# Fitting an antibody to a charged, loop-rich site on NEQ431

How can a binder bury nonpolar side chains on a surface crowded with charges? This site on the UPF0215 protein NEQ431, from *Nanoarchaeum equitans*, mixes hydrophobic residues with lysines, arginines, aspartates and exposed backbone. Polar groups that lose water on binding need new partners.

Target sequence: MKKFARFIGIDDGYFVRNVHKKTKLIGAITKHTILDGVLSREITIDGDDVSEKIIDMIKNSNHYYQIRGIILYGITFAGFNIADVELIYKNLGLPIIIVMERPPKDIFYKAIEKYKPNGIELIKKAGPIYKTKTPFGYTYYQVYGIDKDTASNIINNLAIVSKIPEPARVAHMIARGVTKGDSSKPRAGGDSNPGPAG

Starting antibody Fv: VH: QVQLQESGPGLVKPSETLSLTCTVSGGSISDYYVHWVRQAPGKGLEWLGVIYYSGSTDYNTPFTSRLTISVDTSKNQFSLKLSSVTAADTAVYYCARDETTKEYGSGYTWEGYFDYWGQGTLVTVSS VL: EIVLTQSPDFQSVTPKEKVTITCRASQSIGDYIHWYQQKPDQSPKLLIKYASESFSGIPSRFSGSGSGTDFTLTINSLEAEDAATYYCQQSDSWPYTFGQGTKLEIK

Modelled complex:
């Protein structure tokens, strides 16, 4: 991997289903682990527009030709708005790494089959789930347009605060901050001890 | 701090409907799934079902014809109704919190563990 | 439905001993297993989440391990206050299910 490569991390913001119709989609561009830019769009809760919004956000940015890869914080956004990694790759020519803290539950796959059946093929396009050990635990990931060992190296180079690489982690914090007003997750019972990166 | 409190009649006649309320305080109701779990005297824990803030539910298979779980968002209350009860439904009934979280990048899903439980309320089914 | 089988059902133990409780799932559930302690006339309390992650405020003598189908709760150096019934619970599939419980008593 090239030293000082730029990556864009992508995540969606806070929402309440049946109350909100849209939420934010945030792209955080880092040079290595240092935040270099922030992009935003809106996406439809349980909609079909996340892939087109990712393409538009990146293609129309001042950073497009400097970005070396896309790090998606999961494949679903704003509920069941599911990224089409093939479409995104075809339109941008950028490798895609999907990161997650845990492999999906059987409940998740059953929910997609029931409530968003056209999403099954989109999930299949993302391929098998791999895992890699980081100093912060195992990170689970999928790849499109890049081999799994190269993606593992990228994840480990960019995971400096948590097992989630900085571009995705920062995108999450910004998305939550602008939609909920506070990037921190509420404490669960008072003695939770979140780290400073919260 | 999050608190859950079950309430309702402690005695129900056979063939009637058991009705309980779980009141949630100390947090946004939209951040949680609320589950109902029961425990017959001297027995283990049995999961009954779950409701999300939106009103969507999933029930354990033996209860699908008798169980209704509902939510009143204006009162921060979740309700359980179990119809056609028998002595086998005598148990301590708990409500429990299952926090939403990100799974596979979607906005909010659930953690899958119960970090807060109500105190439980004993319901006896007796003639 | 996923059946969780705990072993042993009951164990009488001496303080300071190491205690091991097992939970076996009828199919692979990744690390989606959680452990609870329940004392008489009390609600269950969460000890371990996701097979091995200690919940906040839980004494370090409690630990969990395993993945897939075989899981273990370990109590290093048992204390008298640890006399309770212990349950595993899976969250991979609906319905959520619990193991039948393991009762620990102090000799």
């Amino acid at each position: 991997m090239k030293k000082f490569a730029r990556f864009i991390g992508i995540d969606d913001g806070y929402f309440v289903r049946n109350v909100h119709k849209k939420t934010k989609l945030i792209g955080a561009i880092t040079k290595h682990t240092i935040l270099d830019g922030v992009l935003s769009r809106e996406i439809t809760i349980d909609g079909d527009d996340v892939s087109e919004k990712i393409i538009d956000m990146i293609k129309n940015s001042n950073h497009y030709y400097q970005i070396r890869g896309i790090i998606l914080y999961g494949i679903t956004f704003a509920g069941f708005n599911i990224a089409d990694v093939e479409l995104i790759y075809k339109n941008l020519g950028l490798p895609i790494i999907i990161v997650m803290e845990r492999p999906p539950k059987d409940i998740f796959y059953k929910a997609i089959e029931k409530y968003k059946p056209n999403g099954i093929e989109l999930i299949k396009k993302a391929g098998p789930i791999y895992k890699t050990k980081t100093p912060f635990g195992y990170t689970y990931y999928q790849v499109y347009g890049i081999d799994k060992d190269t993606a593992s190296n990228i994840i480990n180079n960019l995971a400096i605060v948590s097992k989630i690489p900085e571009p995705a982690r920062v995108a999450h914090m910004i998305a939550r901050g602008v939609t909920k007003g506070d990037s921190s997750k509420p404490r669960a019972g008072g003695d939770s001890n979140p780290g400073p990166a919260g | 701090q999050v608190q859950l409190q079950e309430s309702g009649p402690g005695l129900v006649k056979p063939s009637e409907t058991l009705s309980l309320t779980c009141t949630v305080s100390g947090g946004s109701i939209s951040d949680y799934y609320v589950h109902w779990v029961r425990q017959a005297p001297g027995k283990g824990l049995e999961w009954l079902g779950v409701i999300y803030y939106s009103g969507s539910t999933d029930y354990n298979t033996p209860f699908t014809s008798r169980l209704t779980i509902s939510v009143d968002t204006s009162k921060n209350q979740f309700s359980l109704k179990l119809s056609s009860v028998t002595a086998a439904d005598t148990a301590v009934y708990y409500c429990a919190r299952d926090e939403t979280t990100k799974e596979y990048g979607s906005g909010y899903t659930w953690e899958g563990y119960f970090d807060y439980w109500g105190q439980g309320t004993l319901v006896t089914v007796s003639s | 439905e996923i059946v969780l089988t705990q072993s042993p059902d009951f164990q009488s133990v001496t303080p300071k001993e190491k205690v091991t409780i097992t939970c076996r799932a009828s199919q692979s559930i990744g690390d989606y297993i959680h452990w609870y302690q329940q004392k008489p006339d009390q609600s269950p309390k969460l000890l371990i989440k996701y097979a091995s992650e200690s919940f906040s405020g839980i004494p370090s003598r409690f630990s969990g391990s395993g993945s897939g189908t075989d899981f273990t709760l370990t109590i290093n150096s048992l204390e008298a206050e640890d006399a309770a019934t212990y349950y595993c619970q899976q969250s991979d599939s609906w319905p959520y299910t619990f193991g039948q419980g393991t009762k620990l008593e102090i000799k």

All structures and binding outcomes here come from prediction, not measurement. Numbering runs sequentially along each chain. Antibody residues are labelled VH or VL, and unlabelled residues belong to the target. Each round modifies the reference, the best design so far, and its changes are discarded unless stated otherwise.

## The VL loops and the VH CDR1 edge

Round 1 tests VL Asp31Ser + VL Ser93Tyr, and predicted affinity falls sharply. In the reference, VL Asp31 forms a salt bridge with Arg102, and VL Ser93 hydrogen-bonds to Asp106. Removing a charge and enlarging a small side chain could disrupt both, but the variant cannot be placed reliably, so the cause is uncertain.

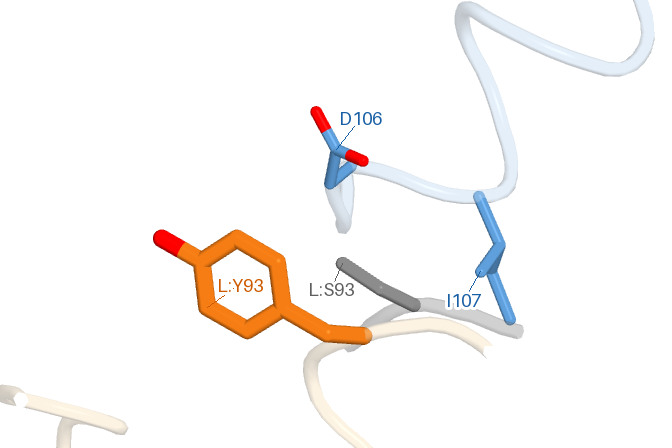
VL Ser93Tyr near Asp106 and Ile107, with the old side chain gray, the new one orange and target residues blue. In every panel, a dashed line is a polar contact in that particular model; the text counts only contacts that most of the models share.

In round 2, VH Ser30Thr leaves predicted binding essentially unchanged. The serine rests against Val16, whereas threonine, in a shifted pose, hydrogen-bonds to Tyr14 and Lys180. These new bonds bring no evident benefit.

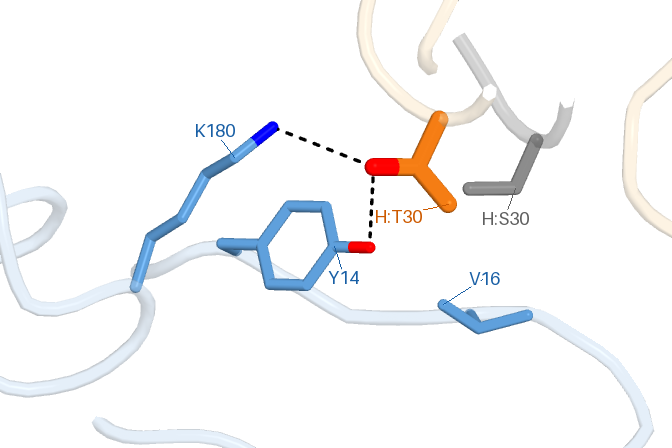
VH Ser30Thr with target Tyr14, Val16 and Lys180.

## VH CDR3 and the neighbouring VL contacts

Round 3, VH Tyr108Trp + VL Asp92Asn, is slightly favored by the calculation and becomes the reference. The tyrosine brushed Phe15, and the tryptophan only grazes Arg17 and Gly79. VL Asn92 preserves the backbone hydrogen bonds to Asp106 and Ile107. Removing a negative charge beside Asp106 may ease repulsion, although neither change is tested alone.

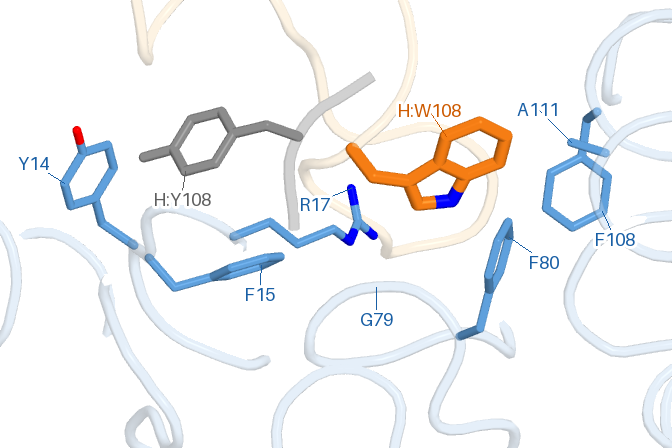
VH Tyr108Trp with target Phe15, Arg17, Gly79 and Phe80.

Round 4 combines VH Trp108Tyr + VH Thr109Ile + VL Asp31Ser and is predicted to be tolerated, without gain. The restored tyrosine lies against Phe80, and the isoleucine just reaches Phe108. VL position 31 loses its salt bridge to Arg102, so gains and losses may cancel.

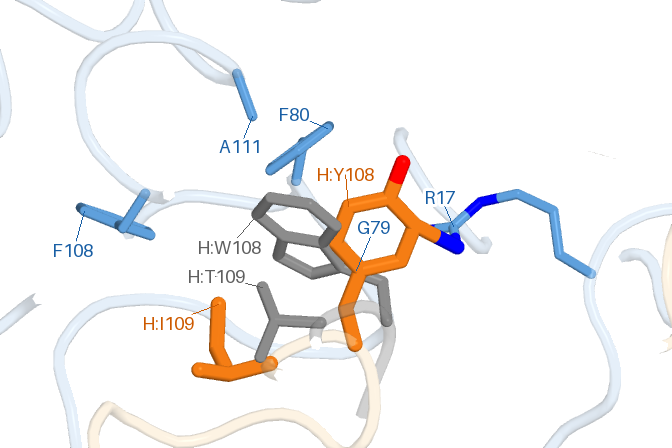
VH Trp108Tyr + VH Thr109Ile with target Phe80 and Phe108.

In round 5, VH Trp108Tyr + VL Asp31Ser + VL Asn92Asp gives a poorer predicted binder. The tyrosine contacts Gly79 and Phe80, and VL position 92 keeps its backbone bonds, but the VL Asp31 salt bridge again disappears. Comparison with round 4 suggests that VH Ile109, VL Asn92 or both help in this background.

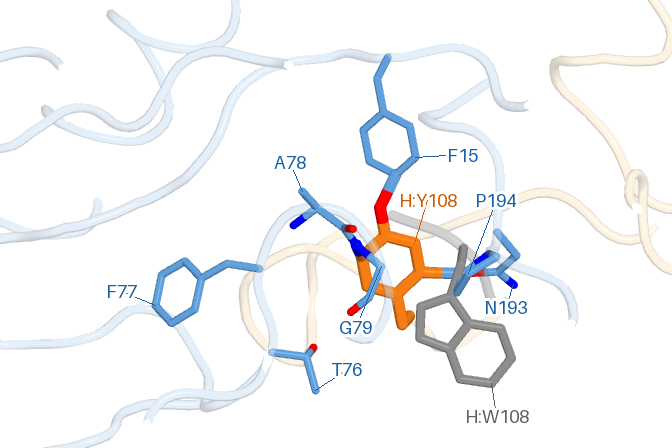
VH Trp108Tyr with target Phe15, Thr76 and Gly79.

Round 6 introduces VH Tyr52Trp + VH Glu103Trp + VH Tyr104Phe + VH Trp108Thr + VL Tyr96Ile, a set predicted to be severely damaging. No dependable pose emerges. In the reference, VH Glu103 pairs with Lys105, VH Tyr104 hydrogen-bonds to Gln142, and VL Tyr96 leans on Ile107. The changes remove the carboxylate, hydroxyl and ring suited to those contacts, but their individual effects cannot be separated.

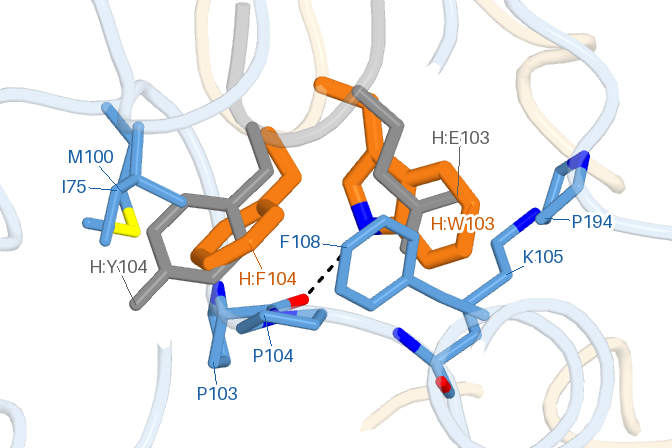
VH Tyr104Phe + VH Glu103Trp with target Ile75, Met100, Lys105 and Phe108.

With round 7, VH Tyr104Val + VL Tyr50Gln + VL Asn92Trp, predicted binding is reduced. VH Tyr104 nestles among residues including Ile75, Met100, Pro104 and Phe108. Valine retains only Phe108 and a backbone hydrogen bond to Thr76, and VH Glu103 loses Lys105 as the pose moves. The VL replacements still reach their main partners, making an underfilled pocket a plausible cause.

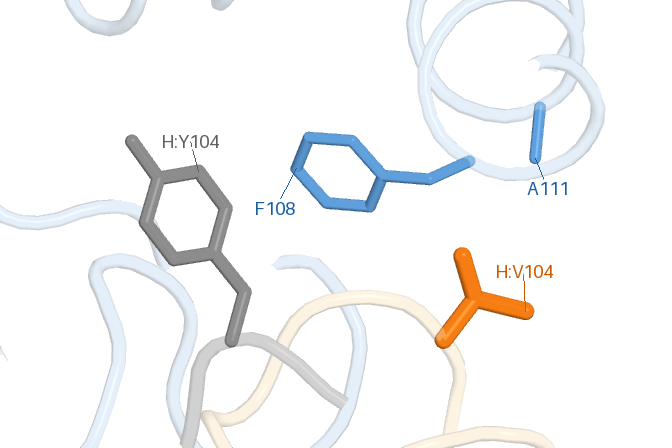
VH Tyr104Val with target Phe108 and Ala111, the old binder superimposed on the new pose.

Round 8 tests VH Thr100Glu + VH Thr109Ile + VH Trp110Phe + VL Gly30Asp + VL Asp31Ser. Predicted affinity rises, and this becomes the reference. Where neither threonine had a steady partner, VH Glu100 forms a salt bridge with Arg187 and VH Ile109 meets Phe108. VL Asp30 gains contact with Pro103. VH Phe110 keeps the backbone bond to Lys105 but gives up Ile107, while VL Ser31 lacks the Arg102 bridge. The added charge pairing and packing may together outweigh these losses.

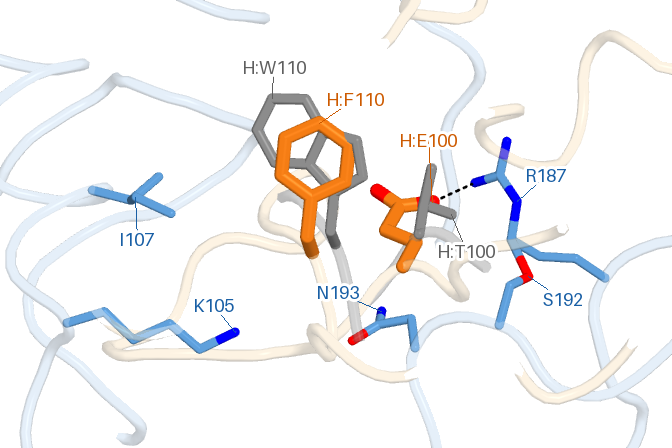
VH Trp110Phe + VH Thr100Glu with target Lys105, Ile107 and Arg187.

The calculation disfavors round 9, VH Thr101Tyr + VL Asp30Gly. The tyrosine replaces an unengaged threonine yet only skims Arg187. Glycine gives up Pro103, and VH Trp108 loses the Tyr115 contact acquired in round 8. The added ring apparently offers little in return.

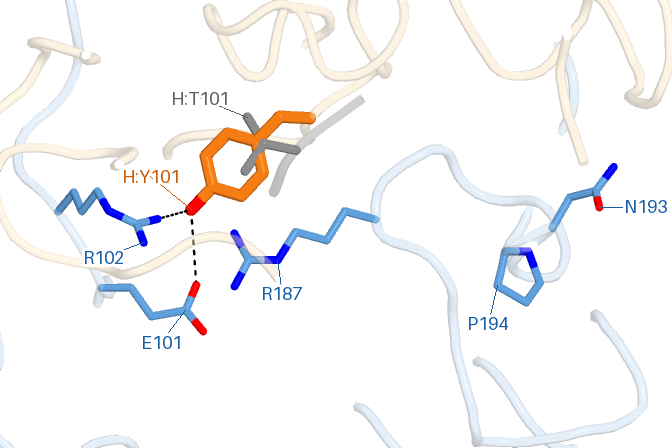
VH Thr101Tyr with target Glu101, Arg102 and Arg187.

Round 10, VH Val50Tyr + VH Glu103Gln + VL Asp30Gly, yields a poorer predicted binder. Glutamine contacts Pro104, Phe108 and the Lys105 backbone, but cannot reproduce glutamate's salt bridge. That loss may matter, although the Pro103 contact also goes. VH position 50 has no steady target partner before or after.

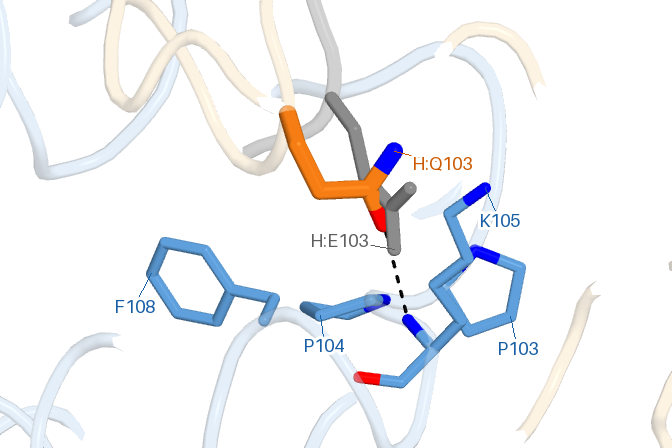
VH Glu103Gln with target Pro104, Lys105 and Phe108.

## VH CDR2 and the surrounding rim

In round 11, VH Ser54Thr is predicted to be tolerated, with no advantage. It exchanges a glancing contact with Asn18 for one with Tyr115, consistent with a peripheral position.

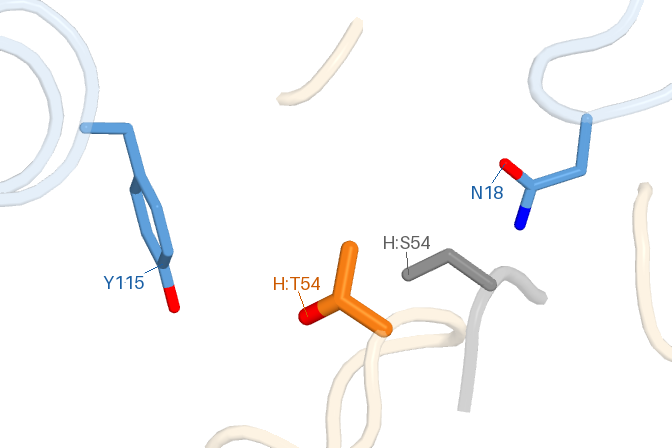
VH Ser54Thr with target Asn18 and Tyr115.

Round 12, VH Tyr116Ser + VL Tyr96Phe, leaves predicted binding about the same. Neither residue at VH position 116 steadily engages the target here. VL Phe96 retains contact with Ile107, suggesting that the hydroxyl is dispensable. The shifted pose loses the VH Lys102 salt bridges to Asp11 and Asp12, perhaps offset by VH Asp31 reaching Ser192 and Asn193.

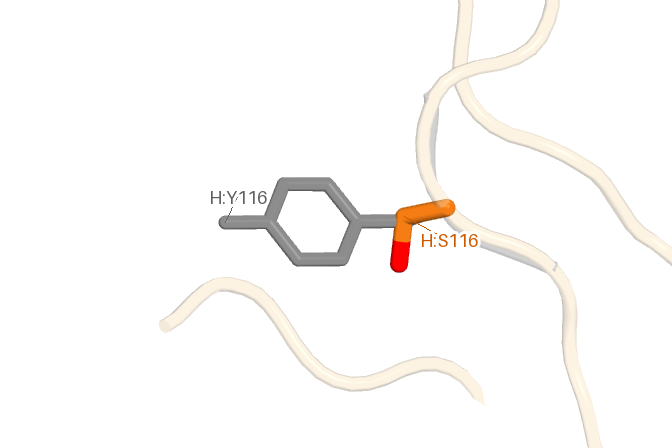
VH Tyr116Ser, the old binder superimposed on the new pose, with no target residue close enough to draw.

Round 13 pairs VH Ser56Asp + VL Asp30Gly. Predicted binding is slightly improved, and both changes enter the reference. Serine only brushed Tyr115, whereas aspartate sits against it and forms a hydrogen bond, a natural pairing of carboxylate and phenol. Elsewhere, VH Asp31 regains a salt bridge with Lys180. These gains may compensate for glycine's loss of Pro103.

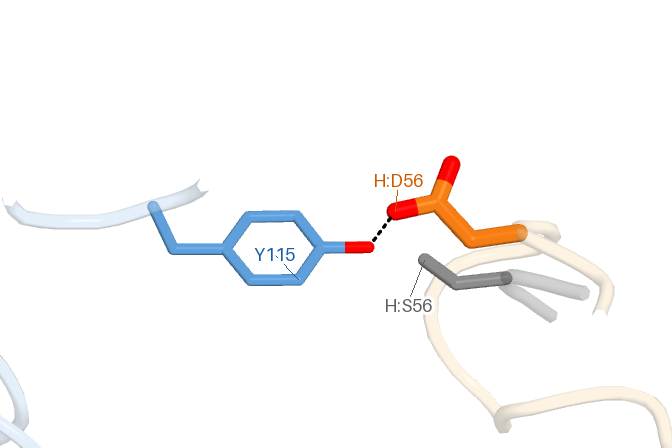
VH Ser56Asp with target Tyr115.

In round 14, VL Ser31Gln + VL Tyr50Met is predicted to be damaging. Glutamine, like serine, makes only marginal contact around Arg102, and methionine takes over tyrosine's packing against that arginine. The cost may lie farther away, since the altered pose separates VH Asp56 from Tyr115 and VH Lys102 from Asp11.

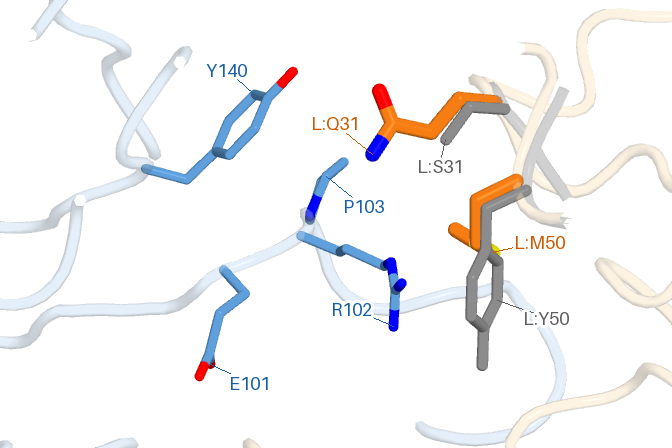
VL Ser31Gln + VL Tyr50Met with target Glu101, Arg102, Pro103 and Tyr140.

Round 15 revisits VH Ser30Thr, and predicted affinity holds roughly steady. Threonine keeps the Val16 contact but loses serine's hydrogen bond to Tyr14. As in round 2, either small hydroxyl side chain appears adequate.

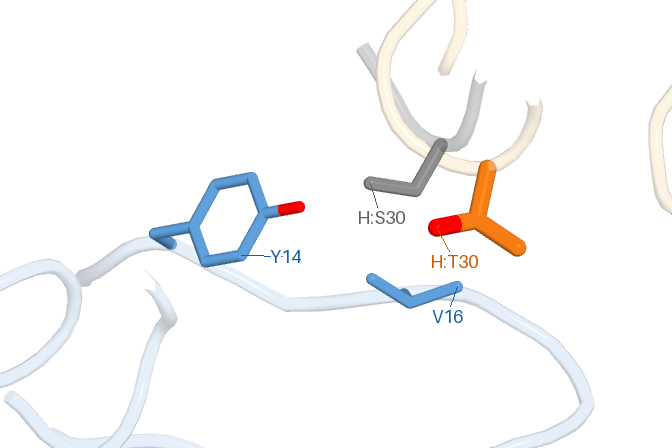
VH Ser30Thr with target Tyr14 and Val16.

## The whole interface

The best design comes from round 13. It is a far better predicted binder than the start and has a confidently modelled interface. It carries VH Ser56Asp + VH Thr100Glu + VH Tyr108Trp + VH Thr109Ile + VH Trp110Phe + VL Asp31Ser + VL Asp92Asn.

Final sequence: VH: QVQLQESGPGLVKPSETLSLTCTVSGGSISDYYVHWVRQAPGKGLEWLGVIYYSGDTDYNTPFTSRLTISVDTSKNQFSLKLSSVTAADTAVYYCARDEETKEYGSGWIFEGYFDYWGQGTLVTVSS VL: EIVLTQSPDFQSVTPKEKVTITCRASQSIGSYIHWYQQKPDQSPKLLIKYASESFSGIPSRFSGSGSGTDFTLTINSLEAEDAATYYCQQSNSWPYTFGQGTKLEIK

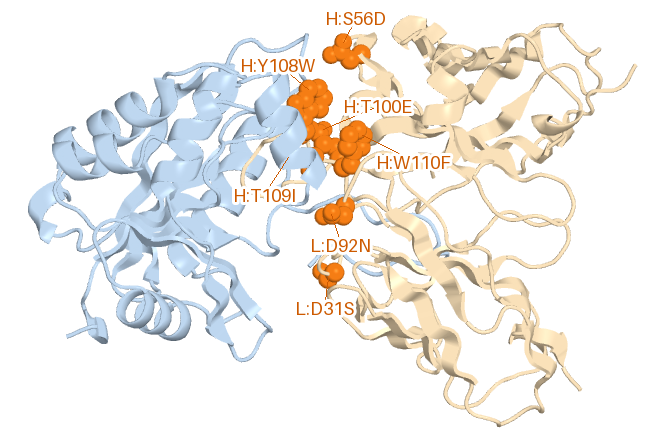
The final complex, with the target pale blue, the binder pale orange and side chains that differ from the start as orange spheres.

The predictions favor an interface centred on VH CDR3, with a large aromatic, VH Tyr104, in the hydrophobic pocket and an acid, VH Glu103, beside Lys105. VH Trp108 lies against Phe80 and Tyr115, and VH Asp56 offers Tyr115 a hydrogen-bond acceptor. Further acids, VH Asp31, VH Glu111 and VL Glu53, meet Lys180, Lys185 and Arg102, respectively. The rings of VL Tyr32 and VL Tyr50 contact Arg102, those of VL Trp94 and VL Tyr96 contact Ile107, and neutral VL Asn92 bonds to the adjacent backbone.

The calculations disfavor combinations that shrink VH Tyr104, neutralize VH Glu103, replace VL Tyr50 with a nonaromatic residue or enlarge VL Ser93. Because every gain and loss involves grouped changes, these preferences remain inferences. Overall, the predictions favor keeping the pocket filled and Lys105 paired while adding complementary contacts around them.